Biochemist: The starting design is a 63-residue minibinder: GPAERARLRFERELRDFVRRARAGEASEEELEEMLDAIERYGEEQGADQFLVWQLMIMAAKAQ

Its target is an alkylhydroperoxidase AhpD family core domain protein from Corynebacterium: MTEPSETPRKQLRGDAMRSLLPMVKYTSQNVPEDYRHLVSLRASVLNDCRACIATHRRDARKDGWSEEGILKAERWTNNSDAFSEDEQLVLSLTDAITHIDGDESVPDDLWDAAVEKLGEEETLNLLVSIVAINSFNRVSIATRTDPKRIEGTTEFDLSRD

Computed backbone of the complex, before any changes:
Amino acid sequence: MTEPSETPRKQLRGDAMRSLLPMVKYTSQNVPEDYRHLVSLRASVLNDCRACIATHRRDARKDGWSEEGILKAERWTNNSDAFSEDEQLVLSLTDAITHIDGDESVPDDLWDAAVEKLGEEETLNLLVSIVAINSFNRVSIATRTDPKRIEGTTEFDLSRD
Amino acid sequence: GPAERARLRFERELRDFVRRARAGEASEEELEEMLDAIERYGEEQGADQFLVWQLMIMAAKAQ
Repeated sequence: MTEPSETPRKQLRGDAMRSLLPMVKYTSQNVPEDYRHLVSLRASVLNDCRACIATHRRDARKDGWSEEGILKAERWTNNSDAFSEDEQLVLSLTDAITHIDGDESVPDDLWDAAVEKLGEEETLNLLVSIVAINSFNRVSIATRTDPKRIEGTTEFDLSRD
Repeated sequence: GPAERARLRFERELRDFVRRARAGEASEEELEEMLDAIERYGEEQGADQFLVWQLMIMAAKAQ
């Protein structure tokens, strides 16, 4: 892992970054907010994306998540009893889709359980959410995004509205 | 200063867009215009590209 202070790279340009935004819009409209937080926190820890972890912790806090809840989601396999059956499926899908390694990845029994319990369209929407977060994790890591720029404050605070 | 005035003007535009988008009152075309404005602001002010990224994500999430 690259330390935040070592060799920052040029960040993805606006047009290239804008190509990723439709997935954010889609999942904001089609995936429940709490599930998006589970996906974002867990995937970012699995990829060890320190800048992403800082971003998604901040966002979860703004939406009312406790520090304990955030940490449990990040390490959910050590805390599975803290999560409902539905949430465990969301987190299991996150793990499986983040760790794609060949055509047999995302086992049938997991996928079928998610479809049965959450719904087919809902499972596909979660897939988009997980792919989107992993894409942002990859961009942040590859460009060496500095976590300290996130843990400070955003230059614009719109929550006052 | 001139930079501070530009920042305050931009902040008002972004806040207004976010408010309208959350109310379901911002079109896809208005989102694209806001993304253009965010990029232009970043170029004109020499803003950190990561800040530009965060602002674009915020706008898209509001839609």

How do they fit together?

Structural biologist: All the structures and binding effects here are computed, not measured, and may be mistaken. Binder helix 1 lies along the target's tail, from Phe156 to Asp161. Helix 2 offers acidic side chains to target Arg18 and Lys25, while helix 3 covers nonpolar target residues including Met17, Leu21 and Ile150.

Biochemist: In helix 2, Glu39 pairs with target Arg18 but sits near target Asp15. In helix 3, Ala60 touches target Leu21 and Val24. Can Glu39Lys + Ala60Leu out-bind the starting design?

Structural biologist: No, it ties in the prediction, so neither substitution stays. The binder shifts, with Lys39 against target Gly14 and Leu60 against target Leu21 and Lys25. Gains and losses may cancel.

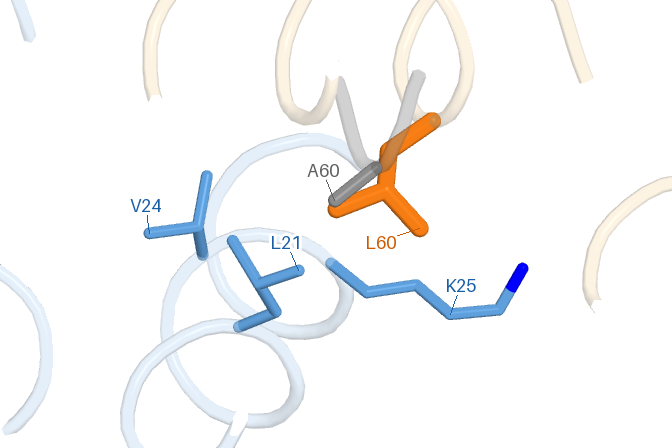
Ala60Leu, with the old side chain gray, the new one orange, and target Leu21, Val24 and Lys25 blue. In every panel, a dashed line is a polar contact in that particular model; a bond that most other predictions lack is treated as absent in the text.

Biochemist: Glu11, in helix 1, rests on target Phe156. Is Glu11Lys an upgrade for binding?

Structural biologist: Yes, it's a predicted upgrade, and this mutant becomes the current lead. Lys11 keeps that contact and hydrogen-bonds to the backbone of target Glu155. A positive hydrogen-bond donor probably suits this acidic tail.

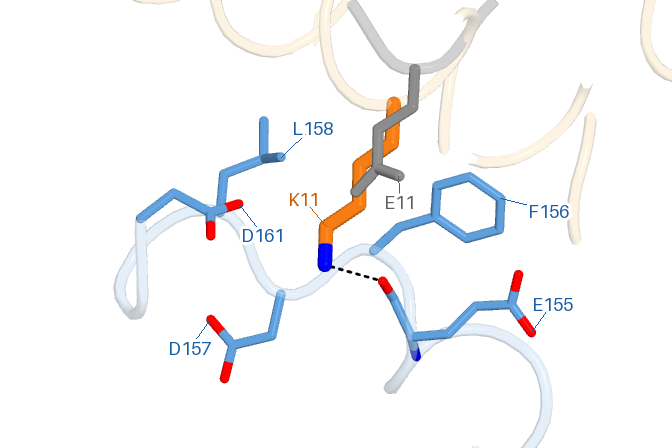
Glu11Lys beside target Glu155, Phe156, Asp157, Leu158 and Asp161.

Biochemist: Asp48, in the loop before helix 3, forms a salt bridge with target Arg149. Is Asp48Ser worth synthesizing for tighter binding?

Structural biologist: Probably not; predicted binding looks unchanged, so Asp48 stays. Serine only grazes the arginine, suggesting that the bridge is dispensable in this design.

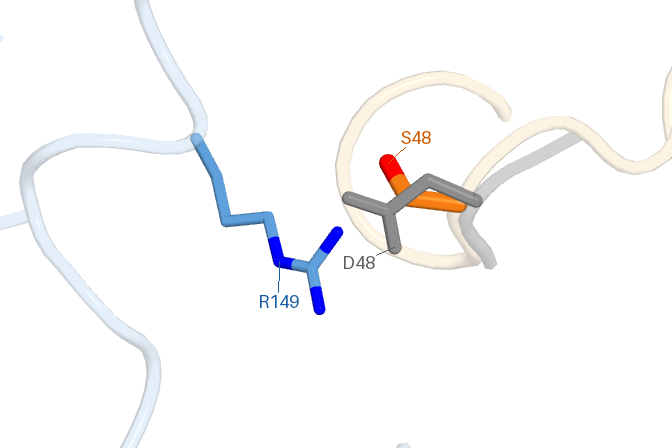
Asp48Ser beside target Arg149.

Biochemist: Phe10, in helix 1, touches target Phe156. The binder's last residue, Gln63, touches target Lys25 and bonds through its backbone to target Gln29. Would Phe10Leu + Gln63Met make the binder better?

Structural biologist: Probably, yes. Computed binding improves, and both join the current lead. The new residues keep those contacts, while binder Arg7 gains a hold on target Glu155 and Phe156. The smaller leucine may let helix 1 settle, but I can't credit either substitution alone.

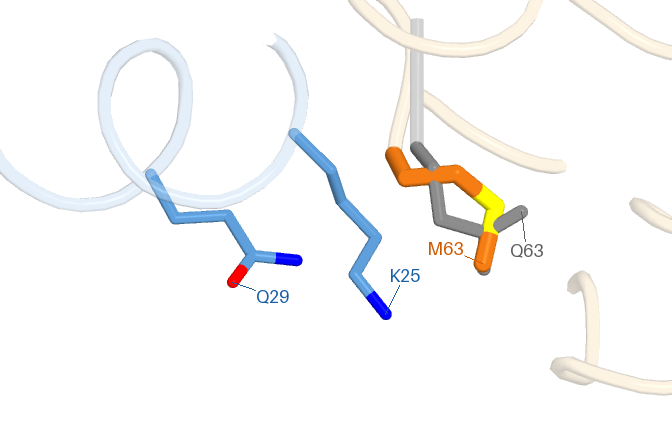
Gln63Met beside target Lys25 and Gln29.

Biochemist: Phe50, early in helix 3, nestles against target Thr145, Arg149 and Ile150. Does Phe50His make the binder stickier?

Structural biologist: No, it's predicted to be less sticky. Histidine keeps the threonine and isoleucine contacts but loses the arginine. Its smaller, more polar ring probably covers this patch less well.

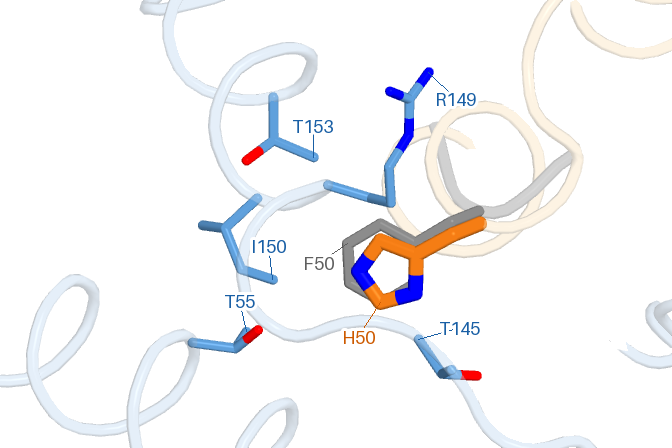
Phe50His among target Thr145, Arg149 and Ile150.

Biochemist: Binder Lys11 now bonds to the target backbone at Glu155, Asp157 and Arg160. Ile57, in helix 3, just brushes target Leu21 and Val24. Should Lys11Glu + Ile57Leu go into affinity maturation?

Structural biologist: No; the pair seems to undermine predicted binding severely. Leu57 meets target Met17, Leu21 and Phe136, but Glu11 keeps only the backbone bond to target Asp157, and binder Arg15 loses its bridge to target Asp161. Repulsion from the acidic tail is plausible, though Leu57 may contribute.

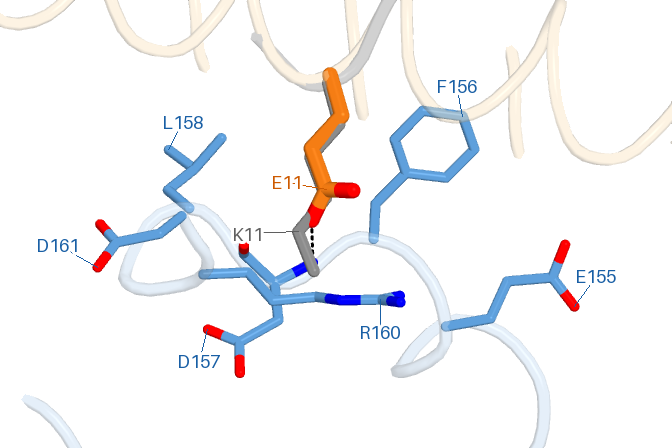
Lys11Glu beside target Glu155, Asp157, Arg160 and Asp161.

Biochemist: Gln54, in helix 3, hydrogen-bonds to target Arg58 and touches target Thr153, while binder Ala60 faces target Leu21 and Val24. Can Gln54Asn + Ala60Leu out-bind the current lead?

Structural biologist: No, it falls short in the prediction. Asn54 loses the hydrogen bond, perhaps for lack of reach, and Leu60 again trades target Val24 for Lys25. Either could be responsible.

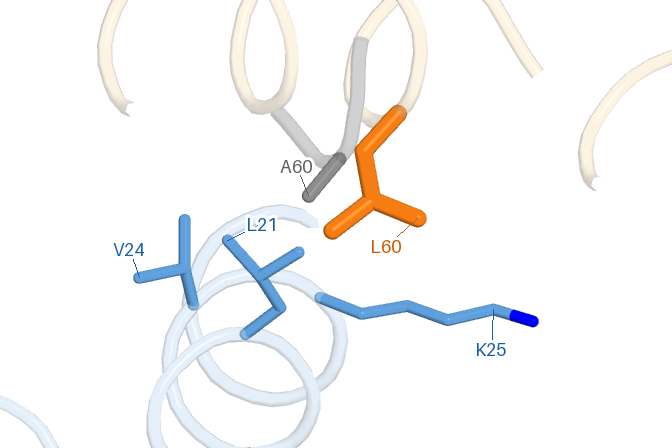
Ala60Leu beside target Leu21, Val24 and Lys25.

Biochemist: In helix 1, Arg7 bonds to target Glu155 at both side chain and backbone. Binder Arg15 pairs with target Asp161 and bonds to the target backbone at Leu158 and Arg160. Is Arg7His + Arg15Ser an upgrade?

Structural biologist: No, it's a predicted downgrade. His7 hydrogen-bonds to target Glu155 without a salt bridge, and Ser15 scarcely reaches target Leu158. The tail seems to favor long, positive side chains.

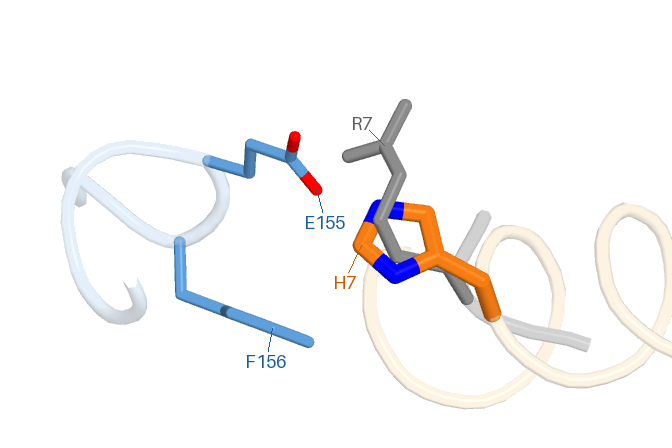
Arg7His beside target Glu155 and Phe156.

Biochemist: Binder Leu10 touches target Phe156, and binder Phe50 covers target Thr145, Arg149 and Ile150. Is Leu10Phe + Phe50Asp worth synthesizing?

Structural biologist: No, it's expected to bind worse. Asp50 gains a salt bridge to target Arg149 and a hydrogen bond to target Gln11. Phe10 still meets target Phe156, but binder Arg7 loses that contact. The new polar bonds may not repay a lost ring at 50 and a looser helix 1.

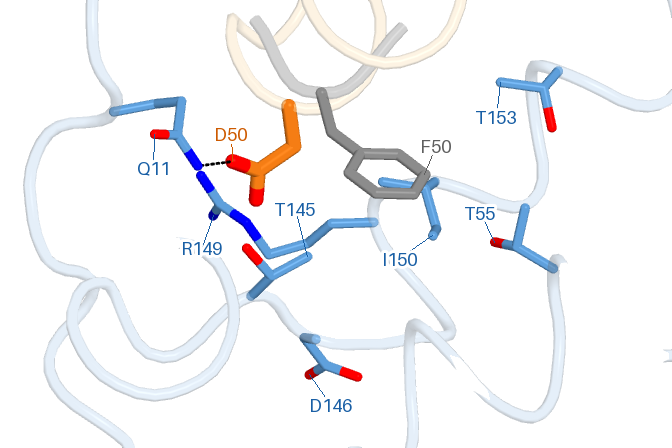
Phe50Asp among target Gln11, Thr145, Arg149 and Ile150.

Biochemist: Leu35, within helix 2, lies against target Arg18 and Leu21. Would Leu35Pro make the binder better?

Structural biologist: Probably not; it looks far worse in the prediction. Proline makes only faint contact with the arginine, and binder Arg7 and Lys11 lose bonds to the tail. Lacking a backbone amide hydrogen, proline probably distorts the helix and unsettles the wider interface.

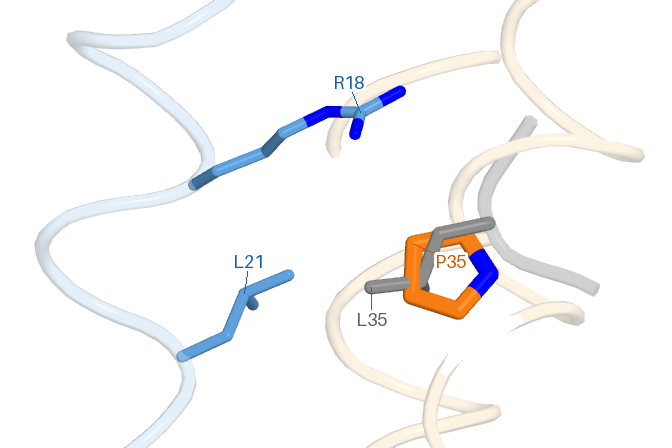
Leu35Pro beside target Arg18 and Leu21.

Biochemist: Binder Arg7 and Lys11 both hydrogen-bond to the backbone of the target's tail. Does Arg7Phe + Lys11Trp make the binder stickier?

Structural biologist: No, less sticky, as modelled. Phe7 rests on target Phe156, and Trp11 on target Glu155, Asp157 and Leu158, but neither makes hydrogen bonds there. Aromatic bulk appears a poor replacement for charge and polar bonding.

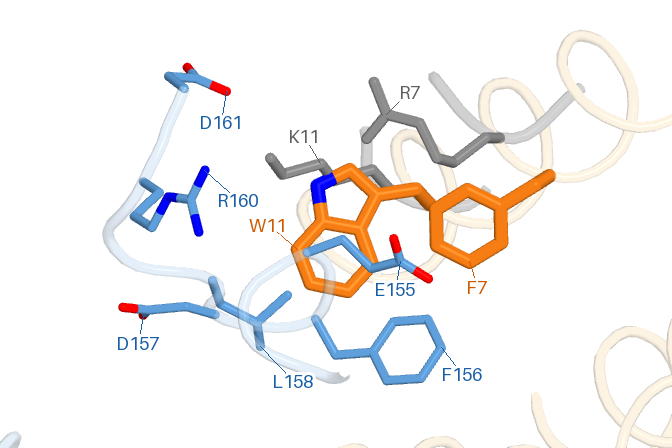
Arg7Phe + Lys11Trp beside target Glu155, Phe156, Asp157 and Leu158.

Biochemist: Binder Met63 touches target Lys25 and bonds to target Gln29. Should Met63Ser go into affinity maturation?

Structural biologist: It's optional; predicted binding seems unaffected, and Met63 stays. Serine keeps both contacts. The hydrogen bond uses the binder's backbone, which may explain the tolerance.

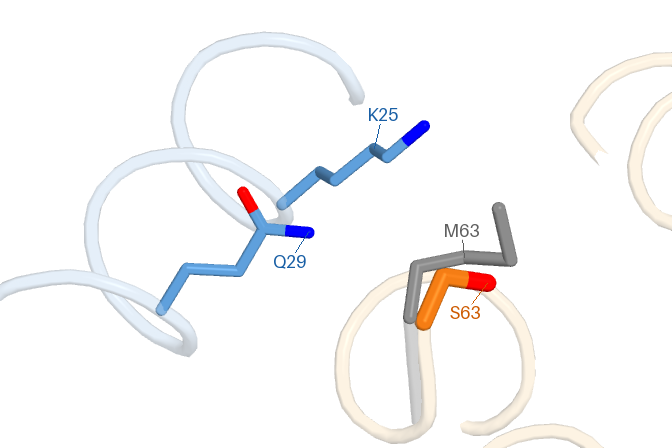
Met63Ser beside target Lys25 and Gln29.

Biochemist: Trp53, in helix 3, contacts target Gln11, Met17, Phe136 and Val139. Can Trp53Asn out-bind the current lead?

Structural biologist: Yes, it's predicted to, and this mutant takes over. Asn53 still touches target Met17 and hydrogen-bonds to the backbone of target Leu12, while binder Ile57 now reaches target Met17 and Phe136. Removing the bulky ring may let helix 3 seat better, with a neighbor supplying the nonpolar contact.

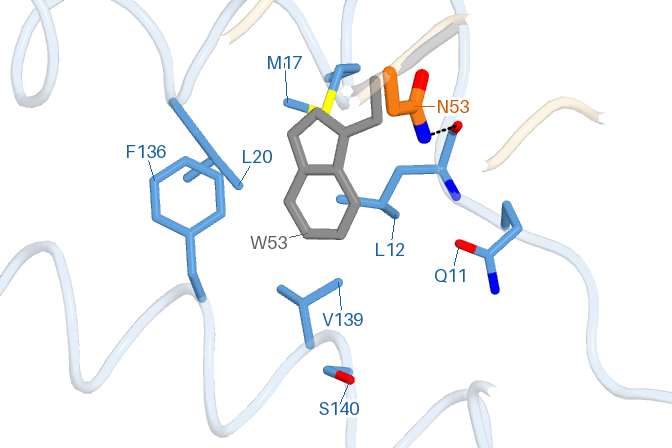
Trp53Asn among target Gln11, Leu12, Met17, Phe136 and Val139.

Biochemist: Binder Lys11 now bonds to the target backbone at Glu155, Asp157, Arg160 and Asp161. Is Lys11Asp an upgrade?

Structural biologist: No, it's a computed downgrade. Asp11 forms a salt bridge with target Arg160 but gives up all those bonds. A short, acidic side chain probably can't replace lysine as a donor to backbone carbonyls.

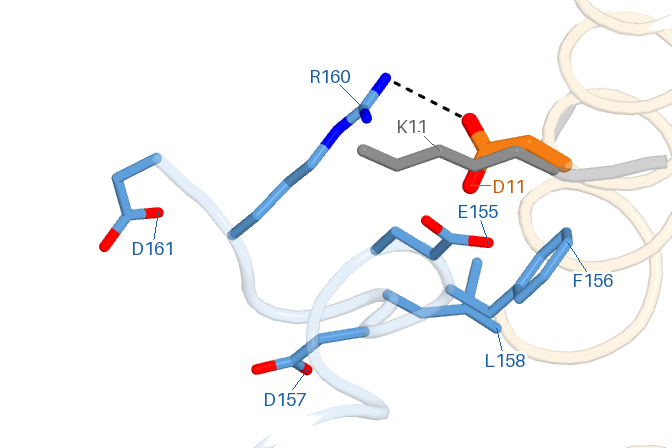
Lys11Asp beside target Glu155, Asp157, Arg160 and Asp161.

Biochemist: Binder Asp48 still pairs with target Arg149. Is Asp48Ser worth synthesizing on the current lead?

Structural biologist: No, here it's predicted to bind worse. Ser48 has no lasting target contact. The same substitution is neutral in the earlier design, so the bridge's value may depend on the surrounding sequence; the contacts don't show why.

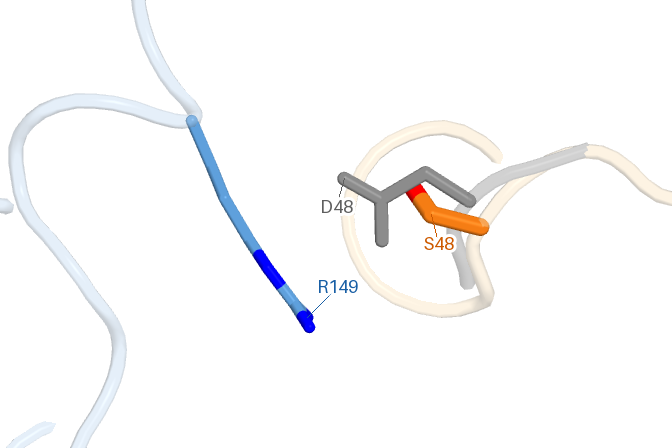
Asp48Ser near target Arg149.

Biochemist: Binder Leu10 leans on target Phe156. Would Leu10Lys make the binder better?

Structural biologist: Probably not; modelled binding looks worse. Lys10 keeps that contact, but neighboring Lys11 loses its backbone bonds to target Asp157, Arg160 and Asp161. A charge here may disturb how the tail lies along helix 1.

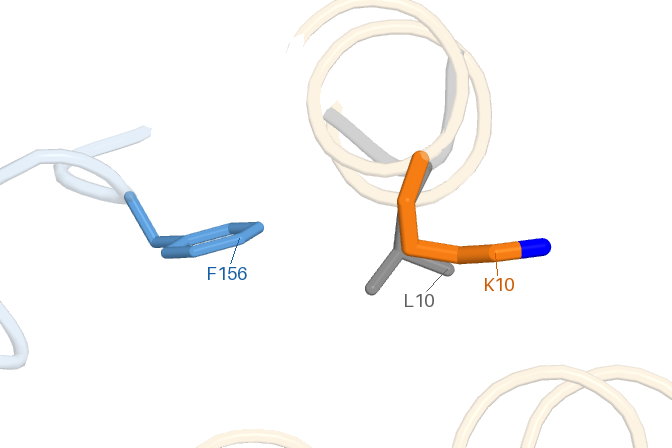
Leu10Lys beside target Phe156.

Biochemist: Binder Phe50 now touches target Gln11, Thr145, Arg149 and Ile150, and binder Met63 meets target Lys25 and Gln29. Does Phe50Val + Met63Trp make the binder stickier?

Structural biologist: No, it's expected to be less sticky. Trp63 adds packing against target Gln29, but Val50 misses target Ile150, and binder Lys11 loses bonds to the tail. Valine may be too small, though the two effects can't be separated.

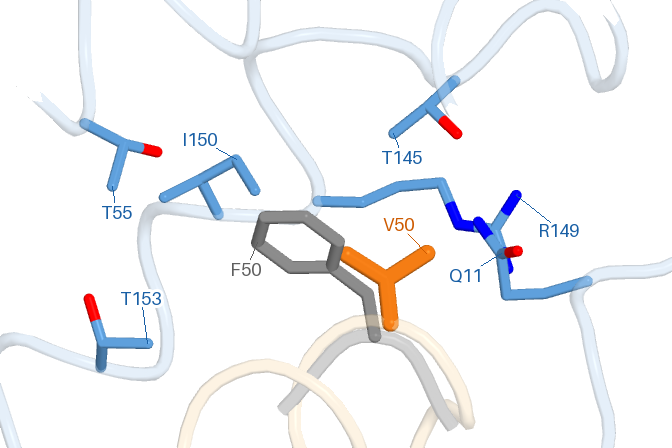
Phe50Val among target Gln11, Thr145, Arg149 and Ile150.

Biochemist: Which mutant is best overall?

Structural biologist: Phe10Leu + Glu11Lys + Trp53Asn + Gln63Met, which is predicted to bind far better than the starting design: GPAERARLRLKRELRDFVRRARAGEASEEELEEMLDAIERYGEEQGADQFLVNQLMIMAAKAM

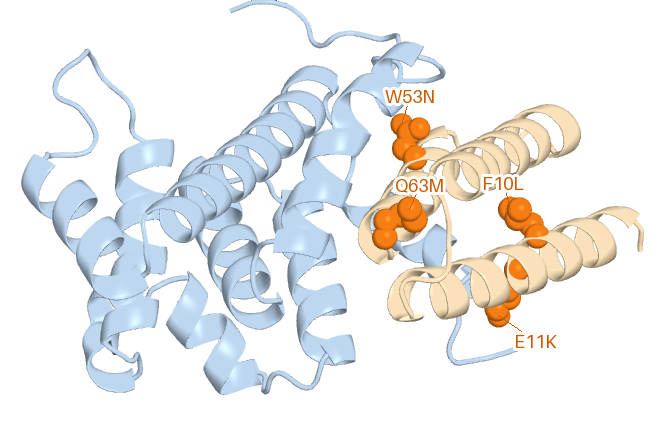
The final complex, with the target pale blue, the binder pale orange and side chains that differ from the start as orange spheres.

Biochemist: So what does this target want from a binder?

Structural biologist: The predictions favor long, positive hydrogen-bond donors facing its acidic tail. The clearest case is binder Lys11, while the support for Arg7 and Arg15 comes from paired substitutions. Beside them, position 10 does better with leucine than with lysine against target Phe156.

On helix 2, they favor Leu35 against target Arg18 and Leu21, with acidic neighbors pairing with that arginine. On helix 3, they favor a nonpolar ring at 50 and a small amide at 53 that reaches the target backbone, with Ile57 covering target Met17 and Phe136. Binder Asp48 is worth keeping in the final design, whereas position 63 appears to accept methionine or serine.

They argue against acids at 11, histidine at 50 and proline at 35, and against replacing the donors at 7 and 11 with a pair of aromatics. A new salt bridge is no assurance of better predicted binding when it comes at the cost of backbone hydrogen bonds.